# An antibody Fv against a halobacterial Lrp/AsnC family transcriptional regulator

Target sequence: MVTAYVMIKANTANVKQLSDAIHGVDAVESCHIVAGDVDLIAKLTADNPDGILEVVGEELRGLEGVEETQTYLTMSEPAAT

Starting heavy-chain and light-chain variable domains: VH: QVQLVQSGAEVKKPGSSVKVSCKASGGTLRNSIVSWVRQAPGQGLEWMGWIIPLIDFINYAQKFQGRVIITADESSNTAYMELNSLKSEDTAVYYCAKDASDGEDPGVITFNHGLGIWGQGTMVTVSS VL: DIVLTQTPLSLPVSLGDQASISCRSSQSLLDSSGNSRLHWYLQKPGQSPKLLIYKASNRASGVPDRFSGSGSGTDFTLKISRVEAEDLGVYFCSQDRYWPTYTFGAGTKLELK

Here is the predicted structure of the unmutated complex.
């Protein structure tokens, strides 16, 4: 199980609608609007790093309104309790 | 207004650890980026890392990677910074700080105005 | 890595003087929205840092209008039109353009002659 954080720059005014579309992508655990330069942060979980990269490249970047993404893979898992 | 109140000063031996707390009142830390910054006596400001408690997203400055642990406890509205394997050069005032923007929406992470709210600082002295 | 270079490191003044402090970044701090993510802080003796200016030119709440910030990209200036006693201390610039990391300049000490 791998966790990743994907920072998303949008080129649409409908950021809430884009957030909902991102939530609909499998592997997306949550998606949050950011008040700042980055428009959204999505938290992803997958079985391995290749699964993360596939979701980002084939599903997230393919959504209408996604301009750019940047992915941060975590070296340590958050504590699950 | 949001306020950040830190735990009291500490005196530590080399090789030990310290854990500094940062409790928020008047608002929540959950959707904030909570940063830790230190200042050795007579020196400048040095960023150590941050946490976004809402999504448990943590980043460390490379200098501190492997020695620092940053956590948050949502139920107590408190962030923590633990520094391990202390050395005399770790003697400093340790600050927590966050963006001044209040997120009107608890699901919105604020990162827009620099570090507008600072704790009072915690002096950590490392001496034998 | 981003380097922020502040000049001067020490700025002796008399009360009532105009003061000018420079911060230069090794890389552009412009974001995609056209904002330069360069911030200014004042740390008075014995106190926590206080945000003065965010995104190059915006005064933080409660900051007097004698403080102004200017510049874009790599070169930034903080000006104080008439220095008052409460303005003495150390001024730091910082950047958060290359998130997730933050960088601080070394500081400029504003002090009486």
């Amino acid at each position: 199980m791998v966790t990743a954080y994907v920072m998303i720059k949008a080129n649409t005014a409908n950021v809430k609608q884009l957030s909902d579309a991102i939530h609909g992508v499998d592997a997306v655990e949550s998606c949050h609007i950011v008040a700042g330069d980055v428009d959204l942060i999505a938290k992803l979980t997958a079985d391995n790093p290749d699964g993360i990269l596939e979701v980002v490249g084939e599903e997230l970047r393919g959504l209408e309104g996604v301009e750019e993404t940047q992915t941060y893979l975590t070296m340590s898992e958050p504590a699950a309790t | 207004q949001v306020q950040l109140v830190q735990s009291g000063a500490e005196v530590k031996k080399p090789g030990s650890s310290v854990k500094v707390s940062c409790k928020a009142s008047g608002g929540t830390l959950r959707n904030s980026i909570v940063s830790w910054v230190r200042q050795a006596p007579g020196q400048g400001l040095e960023w150590m890392g941050w946490i976004i408690p809402l999504i448990d997203f943590i980043n460390y400055a490379q200098k501190f990677q492997g020695r620092v642990i940053i956590t948050a406890d949502e139920s107590s509205n408190t962030a923590y910074m633990e520094l391990n394997s202390l050395k005399s050069e770790d003697t400093a005032v340790y600050y927590c700080a966050k963006d001044a923007s209040d997120g009107e929406d608890p699901g919105v992470i604020t990162f827009n105005h620099g570090l507008g709210i600072w704790g009072q600082g915690t002096m950590v002295t490392v001496s034998s | 890595d981003i380097v922020l270079t502040q000049t001067p490191l020490s700025l002796p003044v008399s009360l009532g003087d105009q003061a000018s402090i420079s911060c230069r970044s090794s890389q552009s701090l412009l974001d995609s929205s056209g904002n330069s993510r360069l911030h200014w802080y004042l740390q008075k003796p014995g106190q926590s840092p206080k945000l003065l200016i965010y995104k190059a030119s915006n005064r933080a709440s409660g900051v007097p209008d004698r403080f102004s910030g200017s510049g874009s990209g790599t070169d930034f200036t903080l000006k104080i039109s008439r220095v008052e006693a409460e303005d003495l201390g150390v001024y730091f610039c910082s950047q958060d353009r290359y998130w997730p990391t933050y960088t601080f300049g070394a500081g400029t000490k504003l002090e009486l002659k």

The site is a β-sheet face on the regulator, including Tyr5, Met7, His32, Ile41 and Tyr72, and an adjoining loop, Ala35 to Asp37. Heavy-chain CDR-H2 and light-chain CDR-L3 lie against the sheet, CDR-H3 pairs with the target's backbone at Ile33 and Ala35, and CDR-L1 meets the loop.

All structures and effects described here come from a prediction model and may not reflect real binding. Numbering is sequential along each chain, not by an antibody scheme. Each trial modifies the incumbent, the best design so far.

## Trial 1: heavy-chain p.Ile109Gln / light-chain p.Arg37His

Heavy-chain Ile109 makes backbone hydrogen bonds with target Ile33 and Ala35, while light-chain Arg37 grazes target Asp37. The variant shows far poorer predicted binding, and the incumbent stays. No reliable pose emerges. Glutamine may be too polar for this spot, or losing a positive charge near Asp37 may matter.

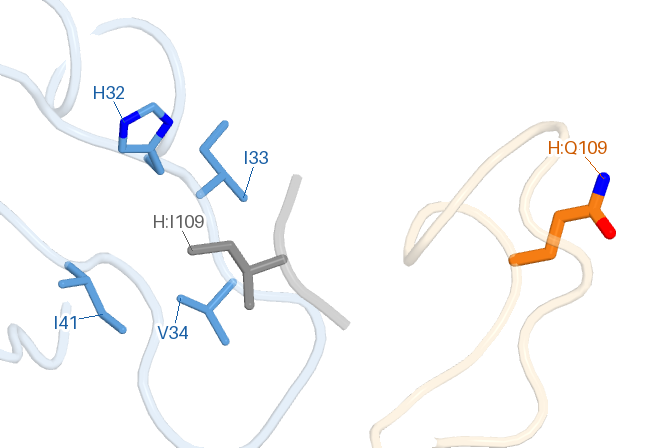
Heavy-chain p.Ile109Gln overlaid on the incumbent's pose near target His32, Ile33, Val34 and Ile41, with the old side chain gray, the new one orange and target residues blue. Dashes in these pictures mark polar contacts in a single prediction; the discussion ignores those that don't recur across predictions.

## Trial 2: heavy-chain p.Phe57Trp / light-chain p.Ser33Lys

Heavy-chain Phe57 rests against target Tyr5 and Tyr72, and light-chain Ser33 brushes target Lys9 and Asp37. If we introduce both swaps, we see tighter predicted binding, and this becomes the incumbent. Trp57 extends to target Met7 and Ile41, while Lys33 hydrogen-bonds to the target's Gly36 backbone and forms a salt bridge with its Asp39. Broader hydrophobic coverage and charge pairing could both contribute.

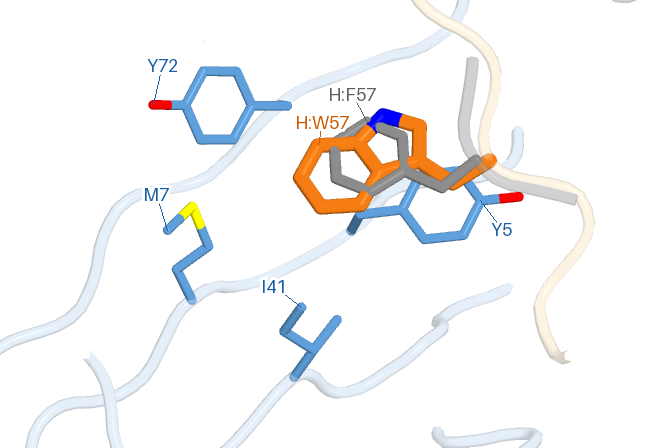
Heavy-chain p.Phe57Trp with target Tyr5, Met7, Ile41 and Tyr72.

## Trial 3: heavy-chain p.Ile55Asn / p.Asp56Tyr

Heavy-chain Ile55 packs against target Tyr5 and His32, and its backbone hydrogen-bonds to Tyr5 and Lys43. The backbone of heavy-chain Asp56 also bonds to Tyr5. Predicted affinity drops sharply, so the pair is discarded. The model cannot place the variant reliably, but lost hydrophobic packing or tyrosine's bulk might unsettle CDR-H2.

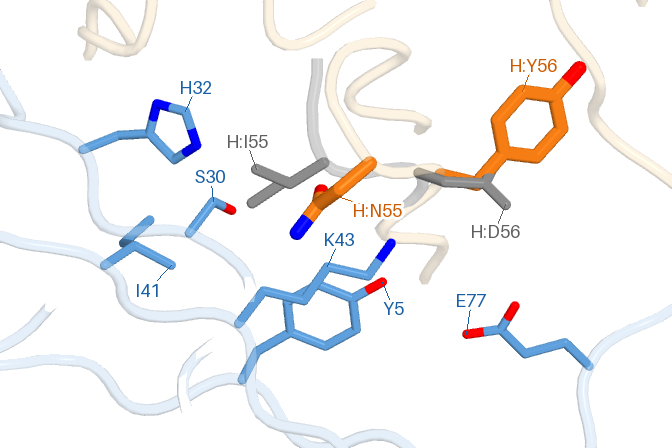
Heavy-chain p.Ile55Asn/p.Asp56Tyr overlaid on the incumbent's pose near target Tyr5, His32 and Lys43.

## Trial 4: heavy-chain p.Leu54Phe / p.Asn112Ala

Heavy-chain Leu54 contacts target His32, and heavy-chain Asn112 contacts target Ala35. The modelled complex binds less tightly than the incumbent, which stays. Phe54 still meets His32 and Ala112 gains a backbone hydrogen bond with Ala35, but light-chain Ser32 loses its hydrogen bonds to target Asp37. That distant loss may outweigh the local gain.

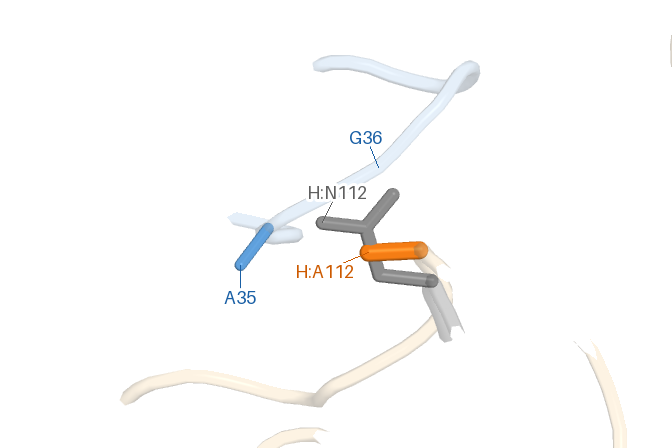
Heavy-chain p.Asn112Ala with target Ala35 and Gly36.

## Trial 5: heavy-chain p.Thr110Tyr / p.Asn112Ile

Heavy-chain Thr110 hardly reaches target Ala35, which heavy-chain Asn112 lies against. The predicted effect on binding is an improvement, and both swaps carry forward. Tyr110 and Ile112 each pack against Ala35, although light-chain Ser32 loses a backbone hydrogen bond to target Asp37. Together they probably give the small alanine better nonpolar cover.

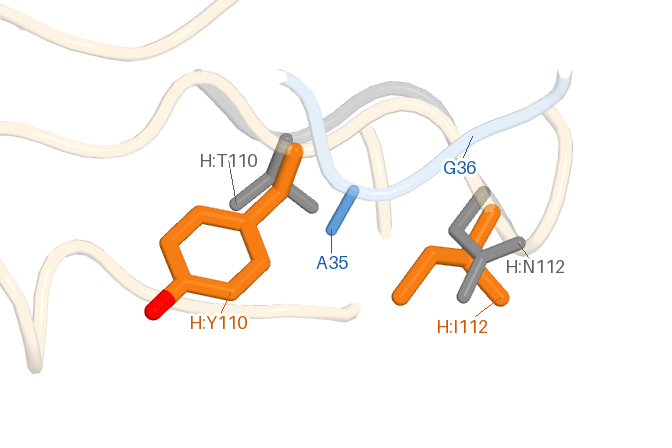
Heavy-chain p.Thr110Tyr/p.Asn112Ile with target Ala35 and Gly36.

## Trial 6: light-chain p.Lys33His / p.Pro100Tyr

Light-chain Lys33 engages target Gly36, Asp37 and Asp39, and light-chain Pro100 sits against target Tyr72. The variant shows essentially unchanged predicted binding, so the incumbent stays. His33 gives up the salt bridge but hydrogen-bonds to the Asp37 backbone, and Tyr100 keeps the Tyr72 contact. With gains and losses elsewhere too, the changes may simply offset one another.

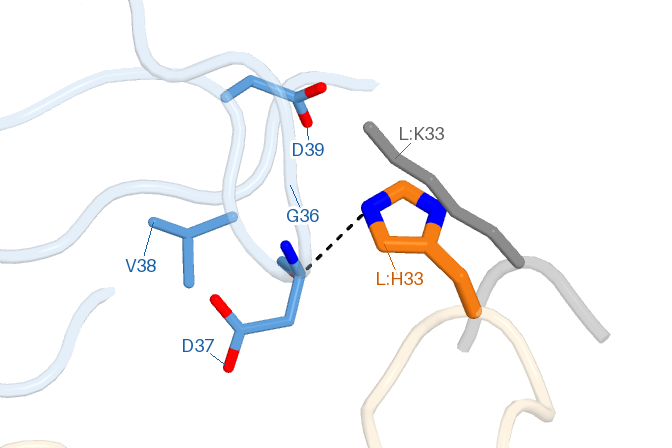
Light-chain p.Lys33His with target Gly36, Asp37 and Asp39.

## Trial 7: heavy-chain p.Leu54Thr / p.Ile109Met

Heavy-chain Leu54 leans on target His32, and heavy-chain Ile109 pairs with the target's backbone. With these swaps we see much looser predicted binding, and neither is kept. Met109 preserves the pairing and reaches His32, but Thr54 nearly loses that histidine and heavy-chain Val108 leaves target Ile33. Intact backbone bonds apparently cannot compensate for disturbed packing nearby.

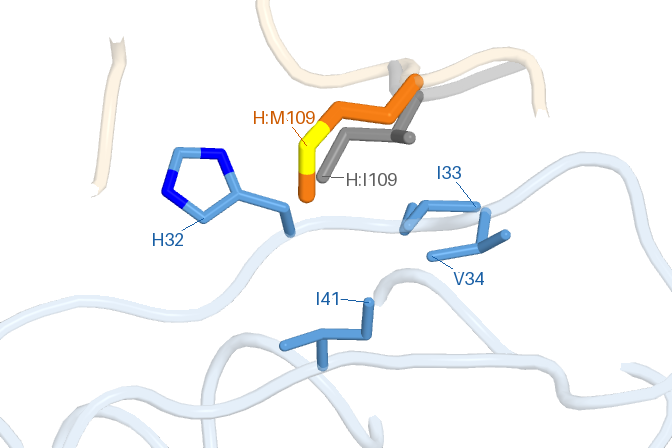
Heavy-chain p.Ile109Met with target His32, Ile33, Val34 and Ile41.

## Trial 8: heavy-chain p.Ile55Val / p.Tyr110Ala

Heavy-chain Ile55 packs against target Tyr5 and His32, and heavy-chain Tyr110 covers target Ala35. Predicted affinity goes down, and the incumbent remains. Val55 keeps isoleucine's contacts, whereas Ala110 scarcely reaches Ala35. The missing ring is the likelier cause, though the shorter valine may contribute.

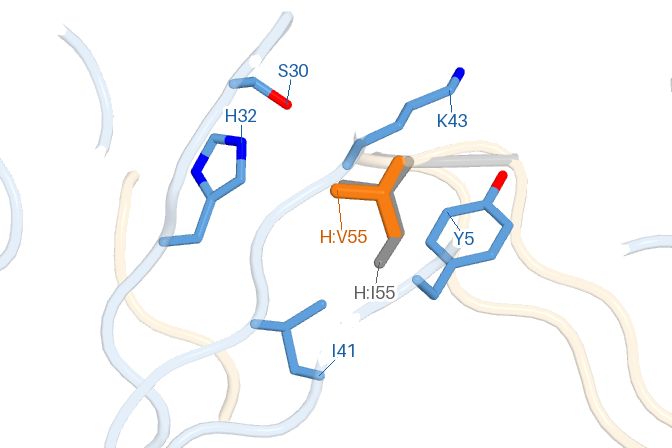
Heavy-chain p.Ile55Val with target Tyr5, His32 and Lys43.

## Trial 9: heavy-chain p.Leu54Arg / p.Trp57Phe

Heavy-chain Leu54 touches target His32, while heavy-chain Trp57 spans target Tyr5, Met7, Ile41 and Tyr72. The complex is predicted to bind less tightly than the incumbent and is set aside. Arg54 adds a hydrogen bond to His32, but Phe57 falls short of Met7 and Ile41. The new bond may not repay the lost hydrophobic contact.

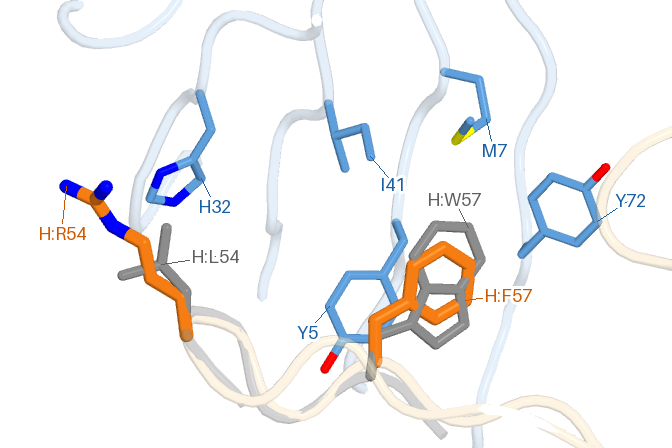
Heavy-chain p.Leu54Arg/p.Trp57Phe with target Tyr5, Met7, His32, Ile41 and Tyr72.

## Trial 10: heavy-chain p.Phe111Leu / light-chain p.Lys33Ser

Heavy-chain Phe111 makes a backbone hydrogen bond with target Ala35, and light-chain Lys33 holds the salt bridge to target Asp39. The computed effect on binding is an improvement, making this the incumbent. Leu111 keeps the backbone bond and packs against target Val34 and Ile41, while the restored Ser33 hydrogen-bonds to target Lys9. Heavy-chain Val108 and Ile109 also gain packing, though Ile112 slips from Ala35. Leucine may let CDR-H3 settle closer, and the salt bridge seems dispensable.

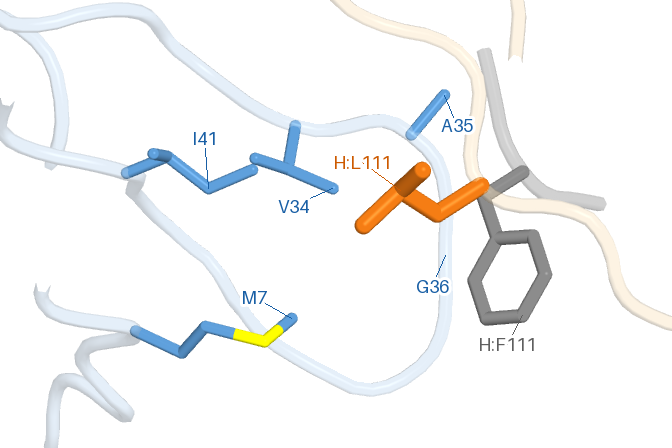
Heavy-chain p.Phe111Leu with target Val34, Ala35 and Ile41.

## Trial 11: heavy-chain p.Trp57Phe / p.Tyr110Ser

Heavy-chain Trp57 covers the target's sheet, and heavy-chain Tyr110 its Ala35. The variant shows far poorer predicted binding and is dropped. Phe57 misses Met7 and Ile41, and Ser110 only skims Ala35. Heavy-chain Ile109 also leaves target Ile41, and light-chain Arg37 and Lys55 lose salt bridges to target Asp37, suggesting that the loosening spreads.

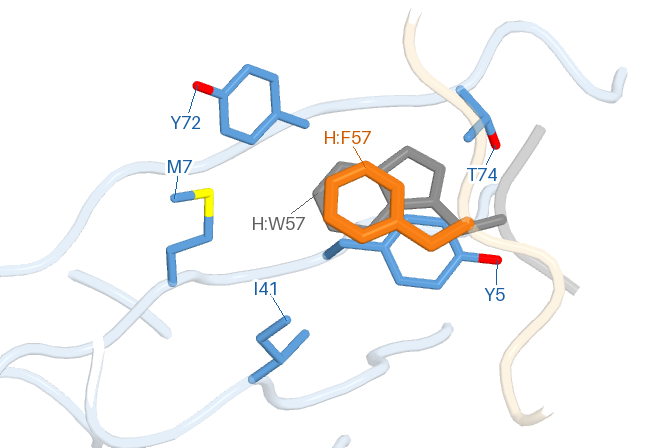
Heavy-chain p.Trp57Phe with target Tyr5, Met7, Ile41 and Tyr72.

## Trial 12: heavy-chain p.Ile109Ser / p.Ile112Leu

Heavy-chain Ile109 now packs against target His32 and Ile41 besides pairing with the backbone, while heavy-chain Ile112 grazes target Ala35. Introducing these swaps gives much looser predicted binding, so the incumbent stands. There is no dependable pose to inspect. Replacing a well-packed isoleucine with small, polar serine is more suspect than the conservative, peripheral swap.

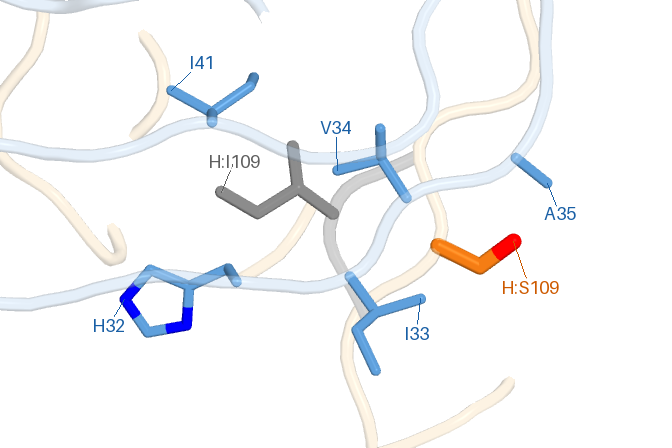
Heavy-chain p.Ile109Ser overlaid on the incumbent's pose near target His32, Ile33, Ala35 and Ile41.

## Trial 13: heavy-chain p.Gly107Asp / light-chain p.Trp99Phe

Heavy-chain Gly107 lies just within reach of target His32 and Ile33, and light-chain Trp99 packs against target Met7 and Tyr72. Predicted affinity is about flat, and the incumbent stays. Asp107 remains marginal and Phe99 keeps both partners, so a smaller ring seems sufficient here.

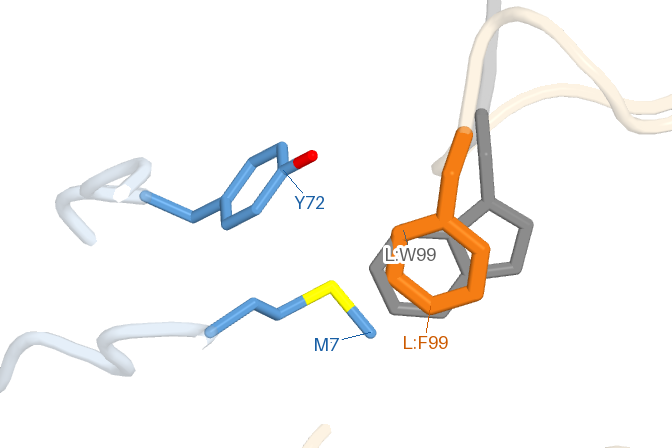
Light-chain p.Trp99Phe with target Met7 and Tyr72.

## Trial 14: heavy-chain p.Trp57Phe / p.Tyr110Thr

These swaps restore the starting residues in place of heavy-chain Trp57, on the target's sheet, and Tyr110, on its Ala35. The modelled complex binds far less tightly than the incumbent, which stays. Contacts shrink at both positions, heavy-chain Ile109 leaves target Ile41, and light-chain Lys55 loses its salt bridge to target Asp37. The incumbent evidently relies on at least one of these large rings.

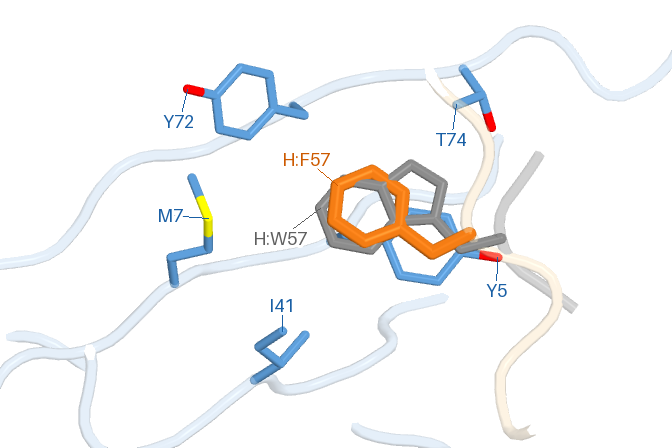
Heavy-chain p.Trp57Phe with target Tyr5, Met7, Ile41 and Tyr72.

## Trial 15: heavy-chain p.Trp57Ala / p.Tyr110Trp

Heavy-chain Trp57 lies across target Tyr5, Met7, Ile41 and Tyr72, and heavy-chain Tyr110 against target Ala35. The predicted effect on binding is a large reduction, and the pair is discarded. No trustworthy pose results. Alanine probably leaves the sheet uncovered, which obscures whether tryptophan suits position 110.

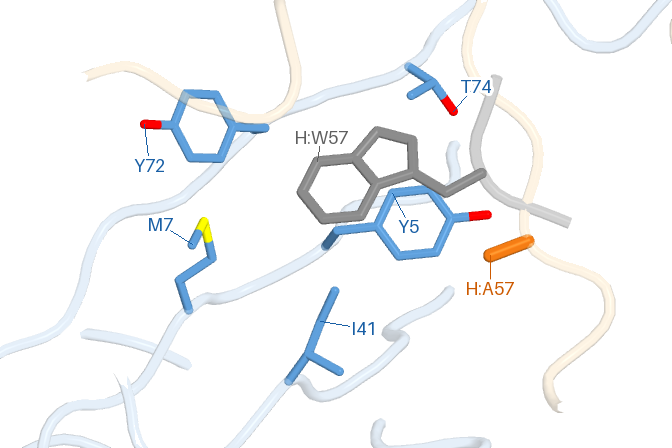
Heavy-chain p.Trp57Ala with target Tyr5, Met7, Ile41 and Tyr72.

## The final design

The best design comes from trial 10: VH: QVQLVQSGAEVKKPGSSVKVSCKASGGTLRNSIVSWVRQAPGQGLEWMGWIIPLIDWINYAQKFQGRVIITADESSNTAYMELNSLKSEDTAVYYCAKDASDGEDPGVIYLIHGLGIWGQGTMVTVSS VL: DIVLTQTPLSLPVSLGDQASISCRSSQSLLDSSGNSRLHWYLQKPGQSPKLLIYKASNRASGVPDRFSGSGSGTDFTLKISRVEAEDLGVYFCSQDRYWPTYTFGAGTKLELK

It carries heavy-chain p.Phe57Trp/p.Thr110Tyr/p.Phe111Leu/p.Asn112Ile, with the light chain back at its starting sequence. It is predicted to bind far better than the start, through a confidently modelled interface.

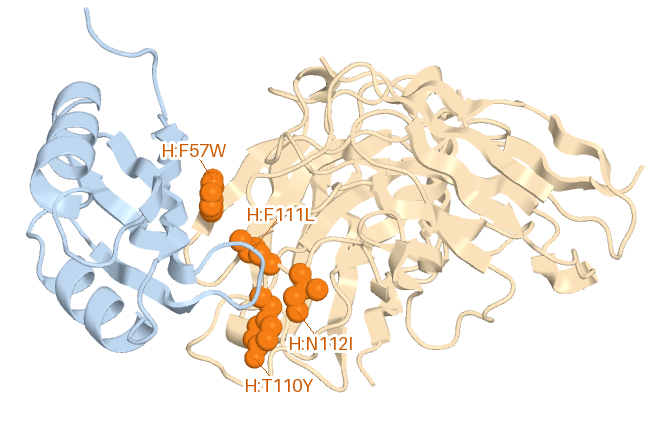
The final complex, with the target pale blue, the binder pale orange and side chains that differ from the start as orange spheres.

## What this target wants

The predictions favor hydrophobic coverage of the sheet, anchored by backbone hydrogen bonds, although paired swaps leave individual credit uncertain. On the heavy chain, they favor tryptophan at 57 across target Tyr5, Met7, Ile41 and Tyr72, with Leu54 and Ile55 beside target His32. In CDR-H3, they favor branched aliphatic Ile109 and Leu111, which pair with the target's backbone while packing against its Ile41, and aromatic Tyr110 over target Ala35.

On the light chain, the favored design places Arg37 and Lys55 against target Asp37, Ser33 against target Lys9, and an aromatic ring at 99 against target Met7 and Tyr72. Light-chain 33, 99 and 100 and heavy-chain 107 appear comparatively tolerant.

The predictions argue against shrinking heavy-chain 57 or 110, placing polar side chains at heavy-chain 54, 55 or 109, and trading broad packing for an extra hydrogen bond.